The target is an mRNA interferase from Lachnospiraceae.

Target sequence: MVKNNHSRDIALRRGNIVWVDFGIYANRSKQGGIRPACIVSNNKCNEHSPVVTVVPITSKSKKKGLPTHIDVDKKDASGLIRDSVALTEQIQSIDKMDIRKVSGMITNQSVMKKITGGIAIQCGIYLMPELD

Starting nanobody, numbered sequentially: QVQLQESGGGLVQPGGSLRLSCAASGTTFDIPEMGWYRQAPGKERELVASIMVGEPPDYAESVEGRFTISRDNVKNTLYLQMNSLKPEDTAMYYCRDFISDSWGQGTQVTVSS

Folding the sequences together gives this model.
């Protein structure tokens, strides 16, 4: 579906909030259907690749207290109508053609840093100054 | 293009009930998030309730416990059951599709004794 918002192609940037068609055959533990998500891939990837990496966004009422669940309140972003949670443990690659809408951007850089931290936790990446 | 048509508004006494409907047409896929807004004379349009497929409904504090949003995903029809209506609920009520940013024309709800 071609997005039409004042007749300009919209470049995809890290921090954009997008609506993505995740399909109906995603496993039962993942968010399926057309859902909001945050772009977390670097901007060279976003500009040049047919795919981007996203983290799904859901309502705050579904937060389970995991370190990978990062609050994204509506004041922290344009394009959110409710206080939300980024599910960094559900990080995934998507085809740009599955993006239905670009709705806004996370404008609070502290929130973007926390999302990066959640991804690092999910992926087993440790930023420790010293070991043993 | 998504087209939205509201119905079910009217004049009702305080404590009464109304059920608003919003029929969506012009799309071949489910609309993932819809909501009801209202605008009283001289005030800004405010979100009253919203629903996203697979999520619990969300309500403004002023209507929680009195209003119930629901949807028929087969017909792409959104409903708002409004109970225990108060004069401050008097407003034009609008349906919105958050994907297309389409709005309906509105349906008037008037609560007066």
């Amino acid at each position: 579906m071609v997005k039409n918002n004042h007749s300009r192609d919209i470049a995809l940037r890290r921090g954009n909030i997008v609506w993505v068609d995740f399909g109906i055959y995603a496993n039962r533990s993942k968010q399926g259907g057309i859902r909001p998500a945050c772009i977390v891939s670097n901007n060279k990837c976003n500009e040049h690749s047919p795919v981007v990496t996203v983290v799904p966004i859901t309502s705050k009422s579904k937060k389970k207290g995991l370190p990978t669940h990062i609050d994204v309140d509506k004041k922290d972003a344009s394009g959110l109508i409710r206080d939300s949670v980024a599910l960094t443990e559900q990080i995934q690659s998507i085809d740009k053609m599955d993006i239905r809408k670009v709705s806004g951007m996370i404008t609070n850089q502290s929130v973007m840093k926390k999302i990066t931290g959640g991804i690092a936790i999910q992926c087993g990446i440790y930023l420790m100054p010293e070991l043993d | 293009q998504v087209q939205l048509q509201e119905s079910g508004g009217g004049l009702v006494q305080p404590g009464g009930s109304l059920r608003l409907s919003c029929a969506a047409s012009g799309t071949t896929f489910d609309i993932p998030e819809m909501g009801w807004y209202r605008q009283a004379p001289g005030k800004e349009r405010e979100l009253v309730a919203s629903i996203m497929v697979g999520e619990p409904p969300d309500y403004a504090e002023s209507v929680e416990g009195r209003f119930t949003i629901s949807r028929d995903n087969v017909k792409n029809t959104l409903y708002l059951q409004m109970n225990s209506l108060k004069p401050e609920d008097t407003a034009m009520y609008y349906c919105r599709d958050f994907i297309s940013d389409s709005w309906g024309q509105g349906t008037q709800v008037t609560v007066s004794s």

Every structure and outcome here comes from a model's prediction, not from an experiment.

Problem: Does Phe29Tyr/Glu55Gln leave the nanobody's affinity intact?

Solution: No, predicted affinity drops sharply, and the mutant has no reliable pose. Phe29 in CDR1 makes no lasting contact, but Glu55 in CDR2 forms a salt bridge with target Arg35 and hydrogen bonds with Thr58 and Ser59. Glutamine keeps the shape without the charge, a plausible cause of the loss.

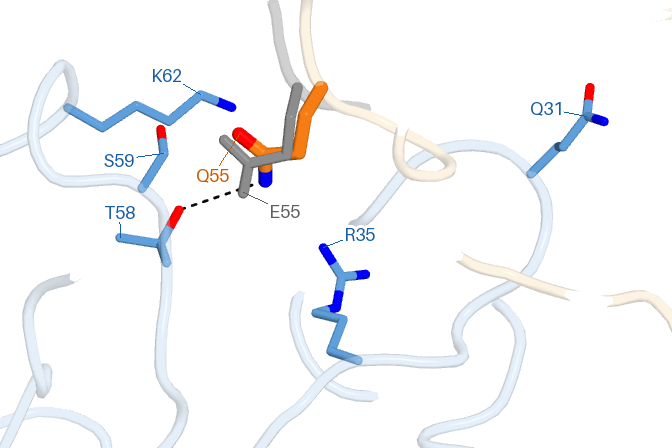
Glu55Gln near target Arg35, Thr58, Ser59 and Lys62, with the old side chain gray, the new one orange and the target blue. In every panel, a dashed line is a polar contact in that particular model; the text counts only contacts that most of the models share.

Problem: What's the binding verdict on Asp30Asn/Glu55Val/Ile99Val?

Solution: Unfavorable: much weaker predicted binding, with no settled pose. Valine cannot reproduce Glu55's polar bonds, and in CDR3 it offers target Trp19 less surface than Ile99 does. Asp30 only grazes target Ile34.

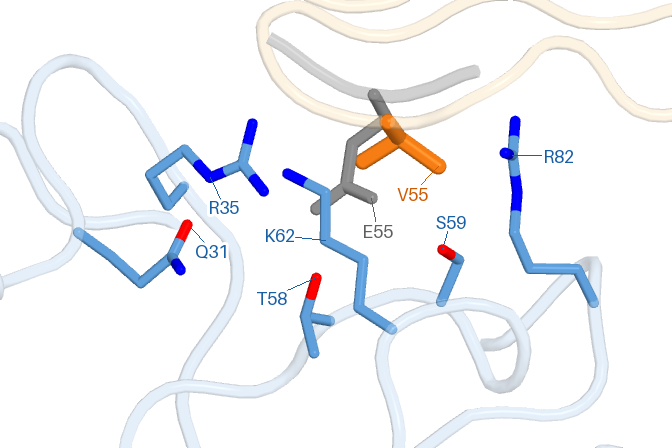
Glu55Val, overlaid on the incumbent's pose, near target Arg35, Thr58 and Ser59.

Problem: What is the expected affinity change for Phe29Ser/Ile31Leu/Ile99Leu?

Solution: An increase, making this mutant the incumbent. Positions 29 and 31 form no lasting target contact before or after. Leu99 keeps the packing on target Trp19 and adds Ile34, so its branching may suit this hydrophobic patch better, though the three mutations share the credit.

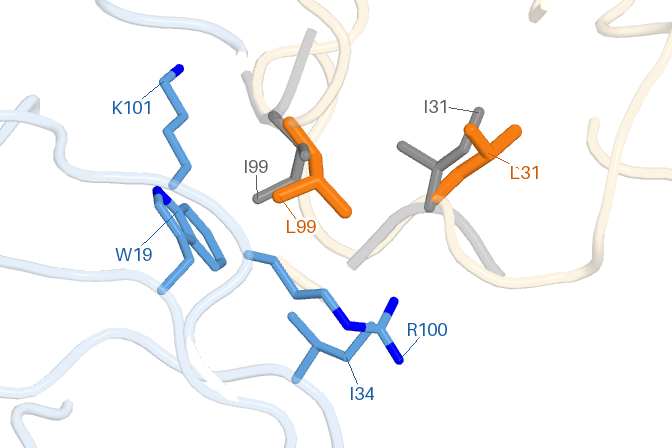
Ile99Leu and Ile31Leu with target Trp19, Ile34, Arg100 and Lys101.

Problem: Does affinity survive Asp30Ile/Val53Trp/Gly54Tyr?

Solution: No, computed affinity falls steeply, and the model cannot place the mutant with confidence. In the incumbent, Asp30 lies against target Ile34 and pairs with Arg100, a salt bridge isoleucine cannot make. Val53's backbone hydrogen-bonds to target Arg35 and Gly54 brushes Lys62, so two aromatic rings may crowd CDR2.

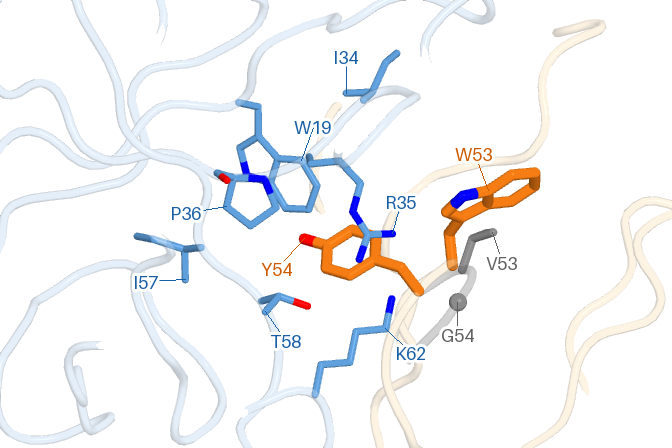
Gly54Tyr and Val53Trp, overlaid on the incumbent's pose, near target Arg35, Pro36 and Lys62.

Problem: What's the verdict on Glu33Ala/Val53Thr?

Solution: Unfavorable: far weaker modelled binding, and no dependable pose. Alanine gives up Glu33's salt bridge to target Arg82 and offers Trp19 and Ile81 less to pack against. Threonine could in principle keep Val53's backbone bond, but adds polarity. This pair alone cannot show which change matters.

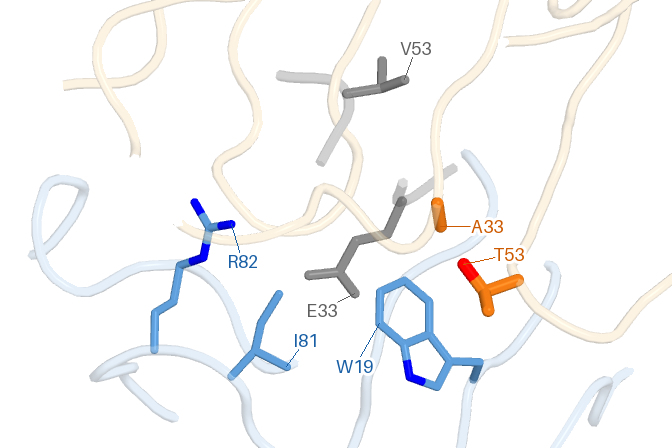
Glu33Ala and Val53Thr with target Trp19, Ile81 and Arg82.

Problem: How is affinity expected to change with Glu33Tyr/Asp101Gln?

Solution: A large decrease, with no credible pose. Two salt bridges become impossible, from Glu33 to target Arg82 and from the nanobody's Asp101 to the target's Lys101. Tyrosine may also be too bulky beside target Trp19 and Ile81.

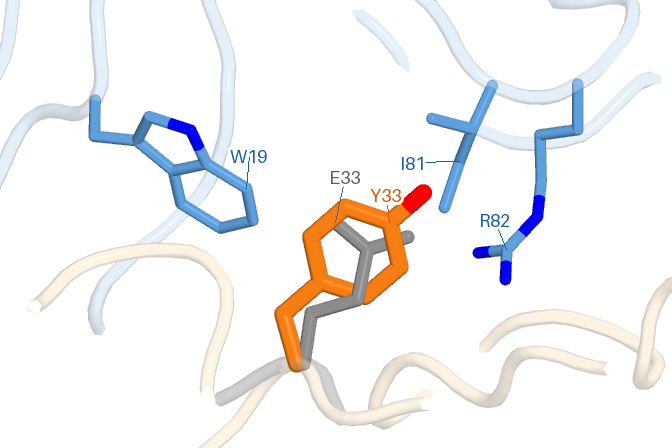
Glu33Tyr, overlaid on the incumbent's pose, near target Trp19, Ile81 and Arg82.

Problem: Does Pro32Asp/Met52Ile/Phe98Met preserve affinity?

Solution: No, predicted affinity plunges and the pose is uncertain. All three original residues pack against the target: Pro32 on Trp19 and Ile34, Met52 on Trp19, Arg35, Pro36 and Arg82, and Phe98 on Ile81. Aspartate seems a poor match for Pro32's greasy surroundings, but any of the three mutations could contribute.

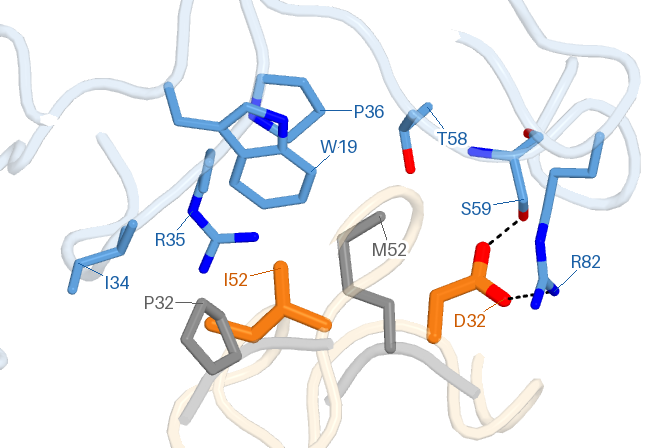
Met52Ile and Pro32Asp near target Trp19, Ile34, Pro36 and Arg82.

Problem: What's the binding verdict on Asp30Arg/Glu55Gly?

Solution: Unfavorable: weaker predicted binding, in a shifted pose. Arg30 loses the hold on target Ile34 and Arg100 and merely skims Gln31, while Gly55 loses the bonds to target Arg35, Thr58 and Ser59. Leu99 gains packing on target Lys101, apparently too little to compensate.

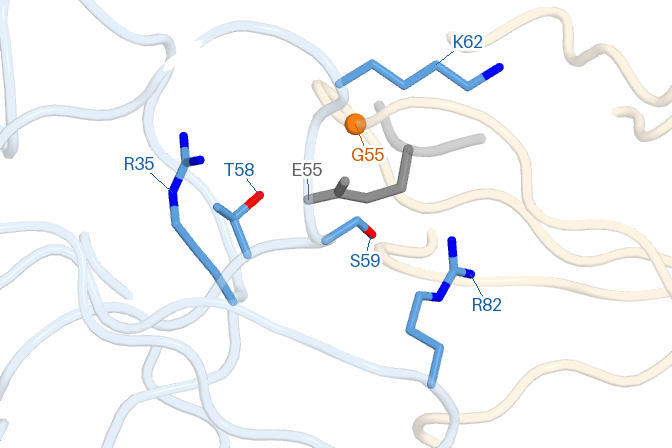
Glu55Gly near target Arg35, Thr58, Ser59 and Lys62.

Problem: What affinity change is expected for Asp30Phe/Val53Gly?

Solution: None to speak of, so the incumbent stays. Phe30 has no lasting contact, and Gly53 trades the bond to target Arg35 for a light touch on Gly32. The pose shifts: Pro32 leaves target Trp19 and Ile34, and Glu33 loses its bridge to Arg82. In return, Glu33 packs on target Ile34 and Asp58 hydrogen-bonds to Ser59 and Ser61, which may balance the losses.

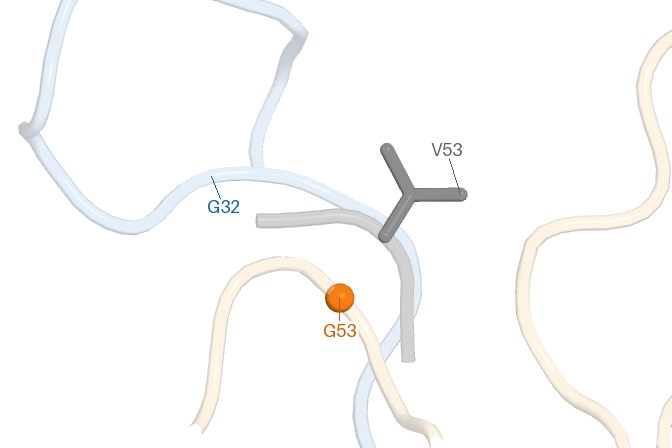
Val53Gly near target Gly32, with the incumbent overlaid on the mutant's pose.

Problem: Does Gly54Ala/Asp101Glu leave affinity intact?

Solution: No, modelled affinity drops. Where Gly54 brushes target Lys62, Ala54 packs against target Gln31 and bonds to it through the backbone. Glu101 keeps the salt bridge to target Lys101. These contacts do not explain the decline.

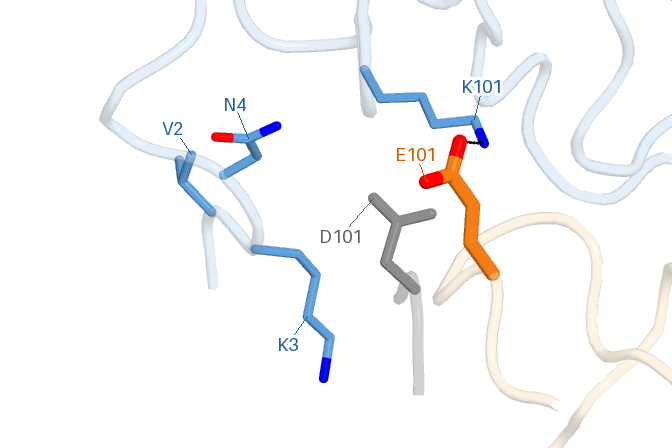
Asp101Glu with target Val2, Lys3, Asn4 and Lys101.

Problem: What's the verdict on Val53Pro/Leu99Trp?

Solution: Unfavorable: much weaker computed binding, without a trustworthy pose. Proline restricts the backbone where Val53 bonds to target Arg35, and tryptophan may overfill Leu99's place against target Trp19 and Ile34.

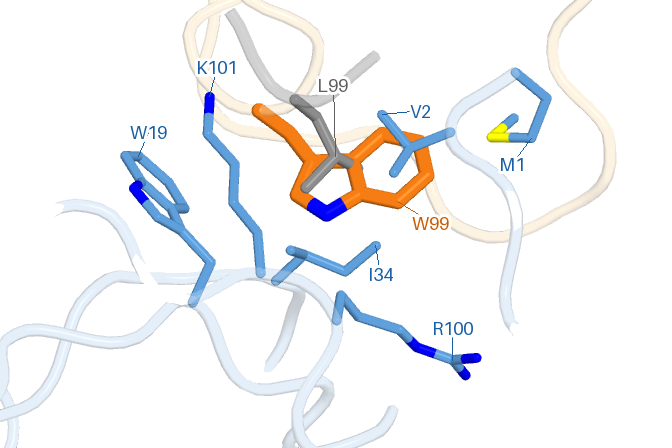
Leu99Trp near target Trp19, Ile34, Arg100 and Lys101.

Problem: What is the expected affinity change for Glu33Ile/Asp58Ile/Ser100Asn?

Solution: A large decrease, with the pose unresolved. Ser100 has no lasting contact, but Glu33 and Asp58 both meet target Arg82. Replacing both acids with isoleucine may leave that positive charge poorly accommodated.

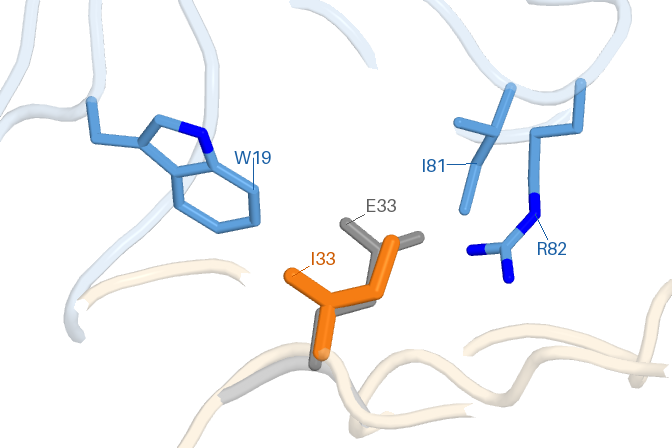
Glu33Ile, overlaid on the incumbent's pose, near target Trp19, Ile81 and Arg82.

Problem: Does affinity hold up under Ser50Tyr/Gly54Trp/Asp101Glu?

Solution: No, predicted affinity falls sharply, and no convincing pose emerges. Ser50 hydrogen-bonds to target Arg82 and Gly54 sits beside Lys62, both places where a large ring may not fit. Glu101 kept its salt bridge in an earlier mutant, so the aromatics are the likelier cause.

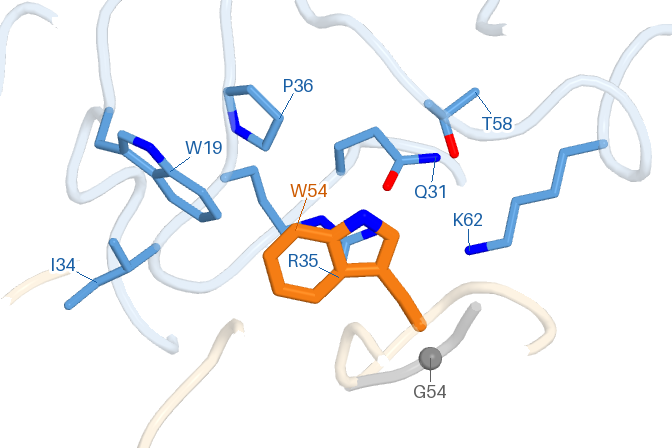
Gly54Trp, overlaid on the incumbent's pose, near target Gln31, Arg35 and Lys62.

Problem: What's the binding verdict on Ile51Tyr/Gly54Ile/Pro56Gln?

Solution: Unfavorable: far weaker predicted binding, with no clear pose. The original residues touch the target only lightly: Ile51 at Arg82, Gly54 at Lys62, and Pro56 at Ser59 and Ser61. Losing a flexible glycine and a rigid proline together may reshape CDR2.

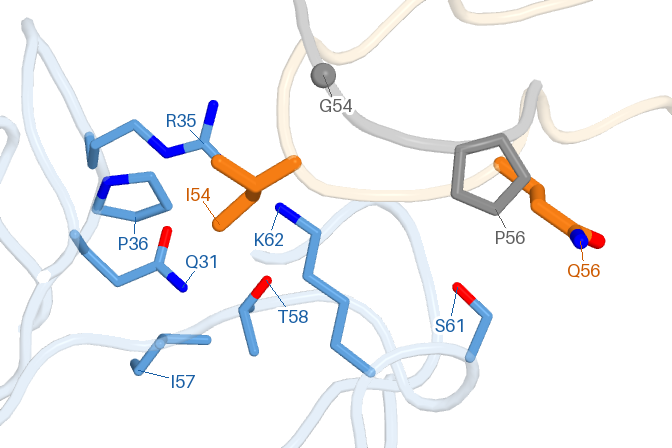
Gly54Ile and Pro56Gln, overlaid on the incumbent's pose, near target Thr58, Ser61 and Lys62.

Problem: What affinity change is expected for Glu33Ala/Met52Glu?

Solution: A large increase, and this mutant becomes the incumbent. Ala33 still packs on target Trp19 but gives up Ile81 and the bridge to Arg82. Met52's packing gives way to Glu52's light contact with target Trp19, Pro36, Ile81 and Arg82. Ser50 loses its bond to target Arg82, while Pro56 gains one through its backbone.

These contacts do not readily explain the gain. Since Glu33Ala fares badly alongside Val53Thr, context matters. Perhaps Glu52 restores negative charge near target Arg82, although no salt bridge appears.

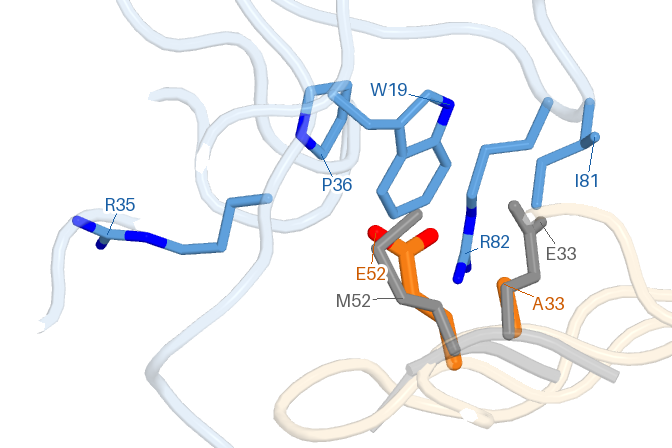
Met52Glu and Glu33Ala with target Trp19, Pro36, Ile81 and Arg82.

Problem: Does Glu52Leu/Val53Gln leave affinity intact?

Solution: No, computed affinity drops steeply, and the nanobody docks differently. Leu52 packs on target Trp19 and Lys101. Gln53 makes a backbone bond to that lysine, whereas the incumbent's Val53 has no lasting contact. Removing the acid near target Arg82 may undermine the earlier pose, though the two mutations are not separated.

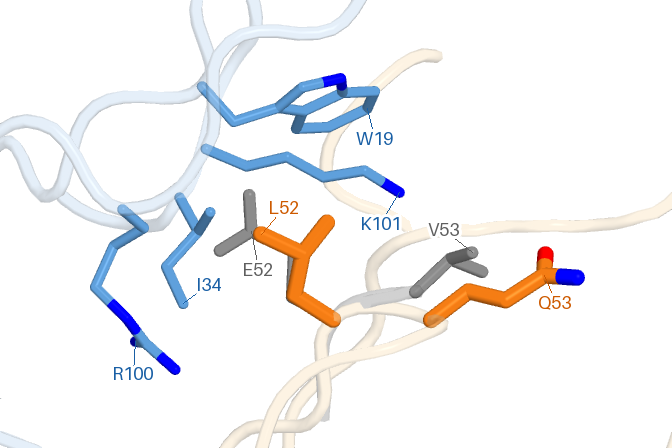
Glu52Leu and Val53Gln near target Trp19 and Lys101, with the incumbent overlaid on the mutant's pose.

The best design overall carries Phe29Ser/Ile31Leu/Glu33Ala/Met52Glu/Ile99Leu. It is predicted to bind much better than the starting nanobody, with moderate confidence in the interface.

Final sequence: QVQLQESGGGLVQPGGSLRLSCAASGTTSDLPAMGWYRQAPGKERELVASIEVGEPPDYAESVEGRFTISRDNVKNTLYLQMNSLKPEDTAMYYCRDFLSDSWGQGTQVTVSS

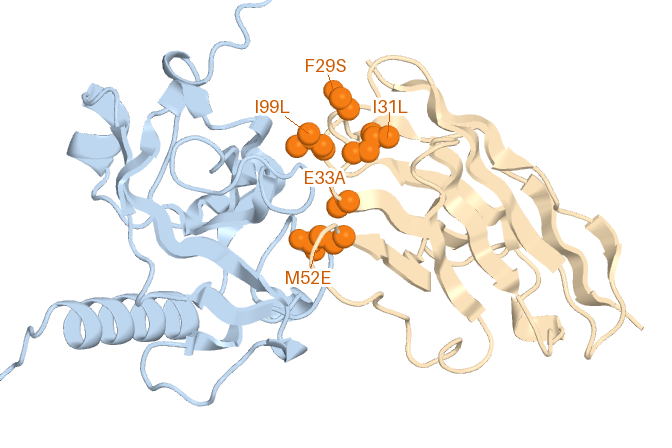
The final complex, with the target pale blue, the nanobody pale orange and the mutated side chains as orange spheres.

What does this target want? The predictions favor compact nonpolar side chains against its Trp19 and Ile34, supplied by the nanobody's Pro32, Leu99 and, at Trp19, Ala33. Its Ile81 takes larger hydrophobic partners, Phe98 and framework Leu47.

Around that patch, they favor acids. The nanobody's Glu55 bonds to target Thr58 and Ser59 and, in the final design, pairs with Lys62. Its Asp101 pairs with target Lys101, although its Arg96 puts a like charge nearby. Target Arg82 meets Asp58, the backbone of Pro56 and, lightly, Glu52, which is favored together with Ala33.

The predictions argue against replacing the nanobody's Glu55 or Gly54, whose backbone bonds to target Lys62, and against adding bulky aromatics to CDR2 or position 99. Every mutation is tested alongside others, so these preferences remain inferences from combinations.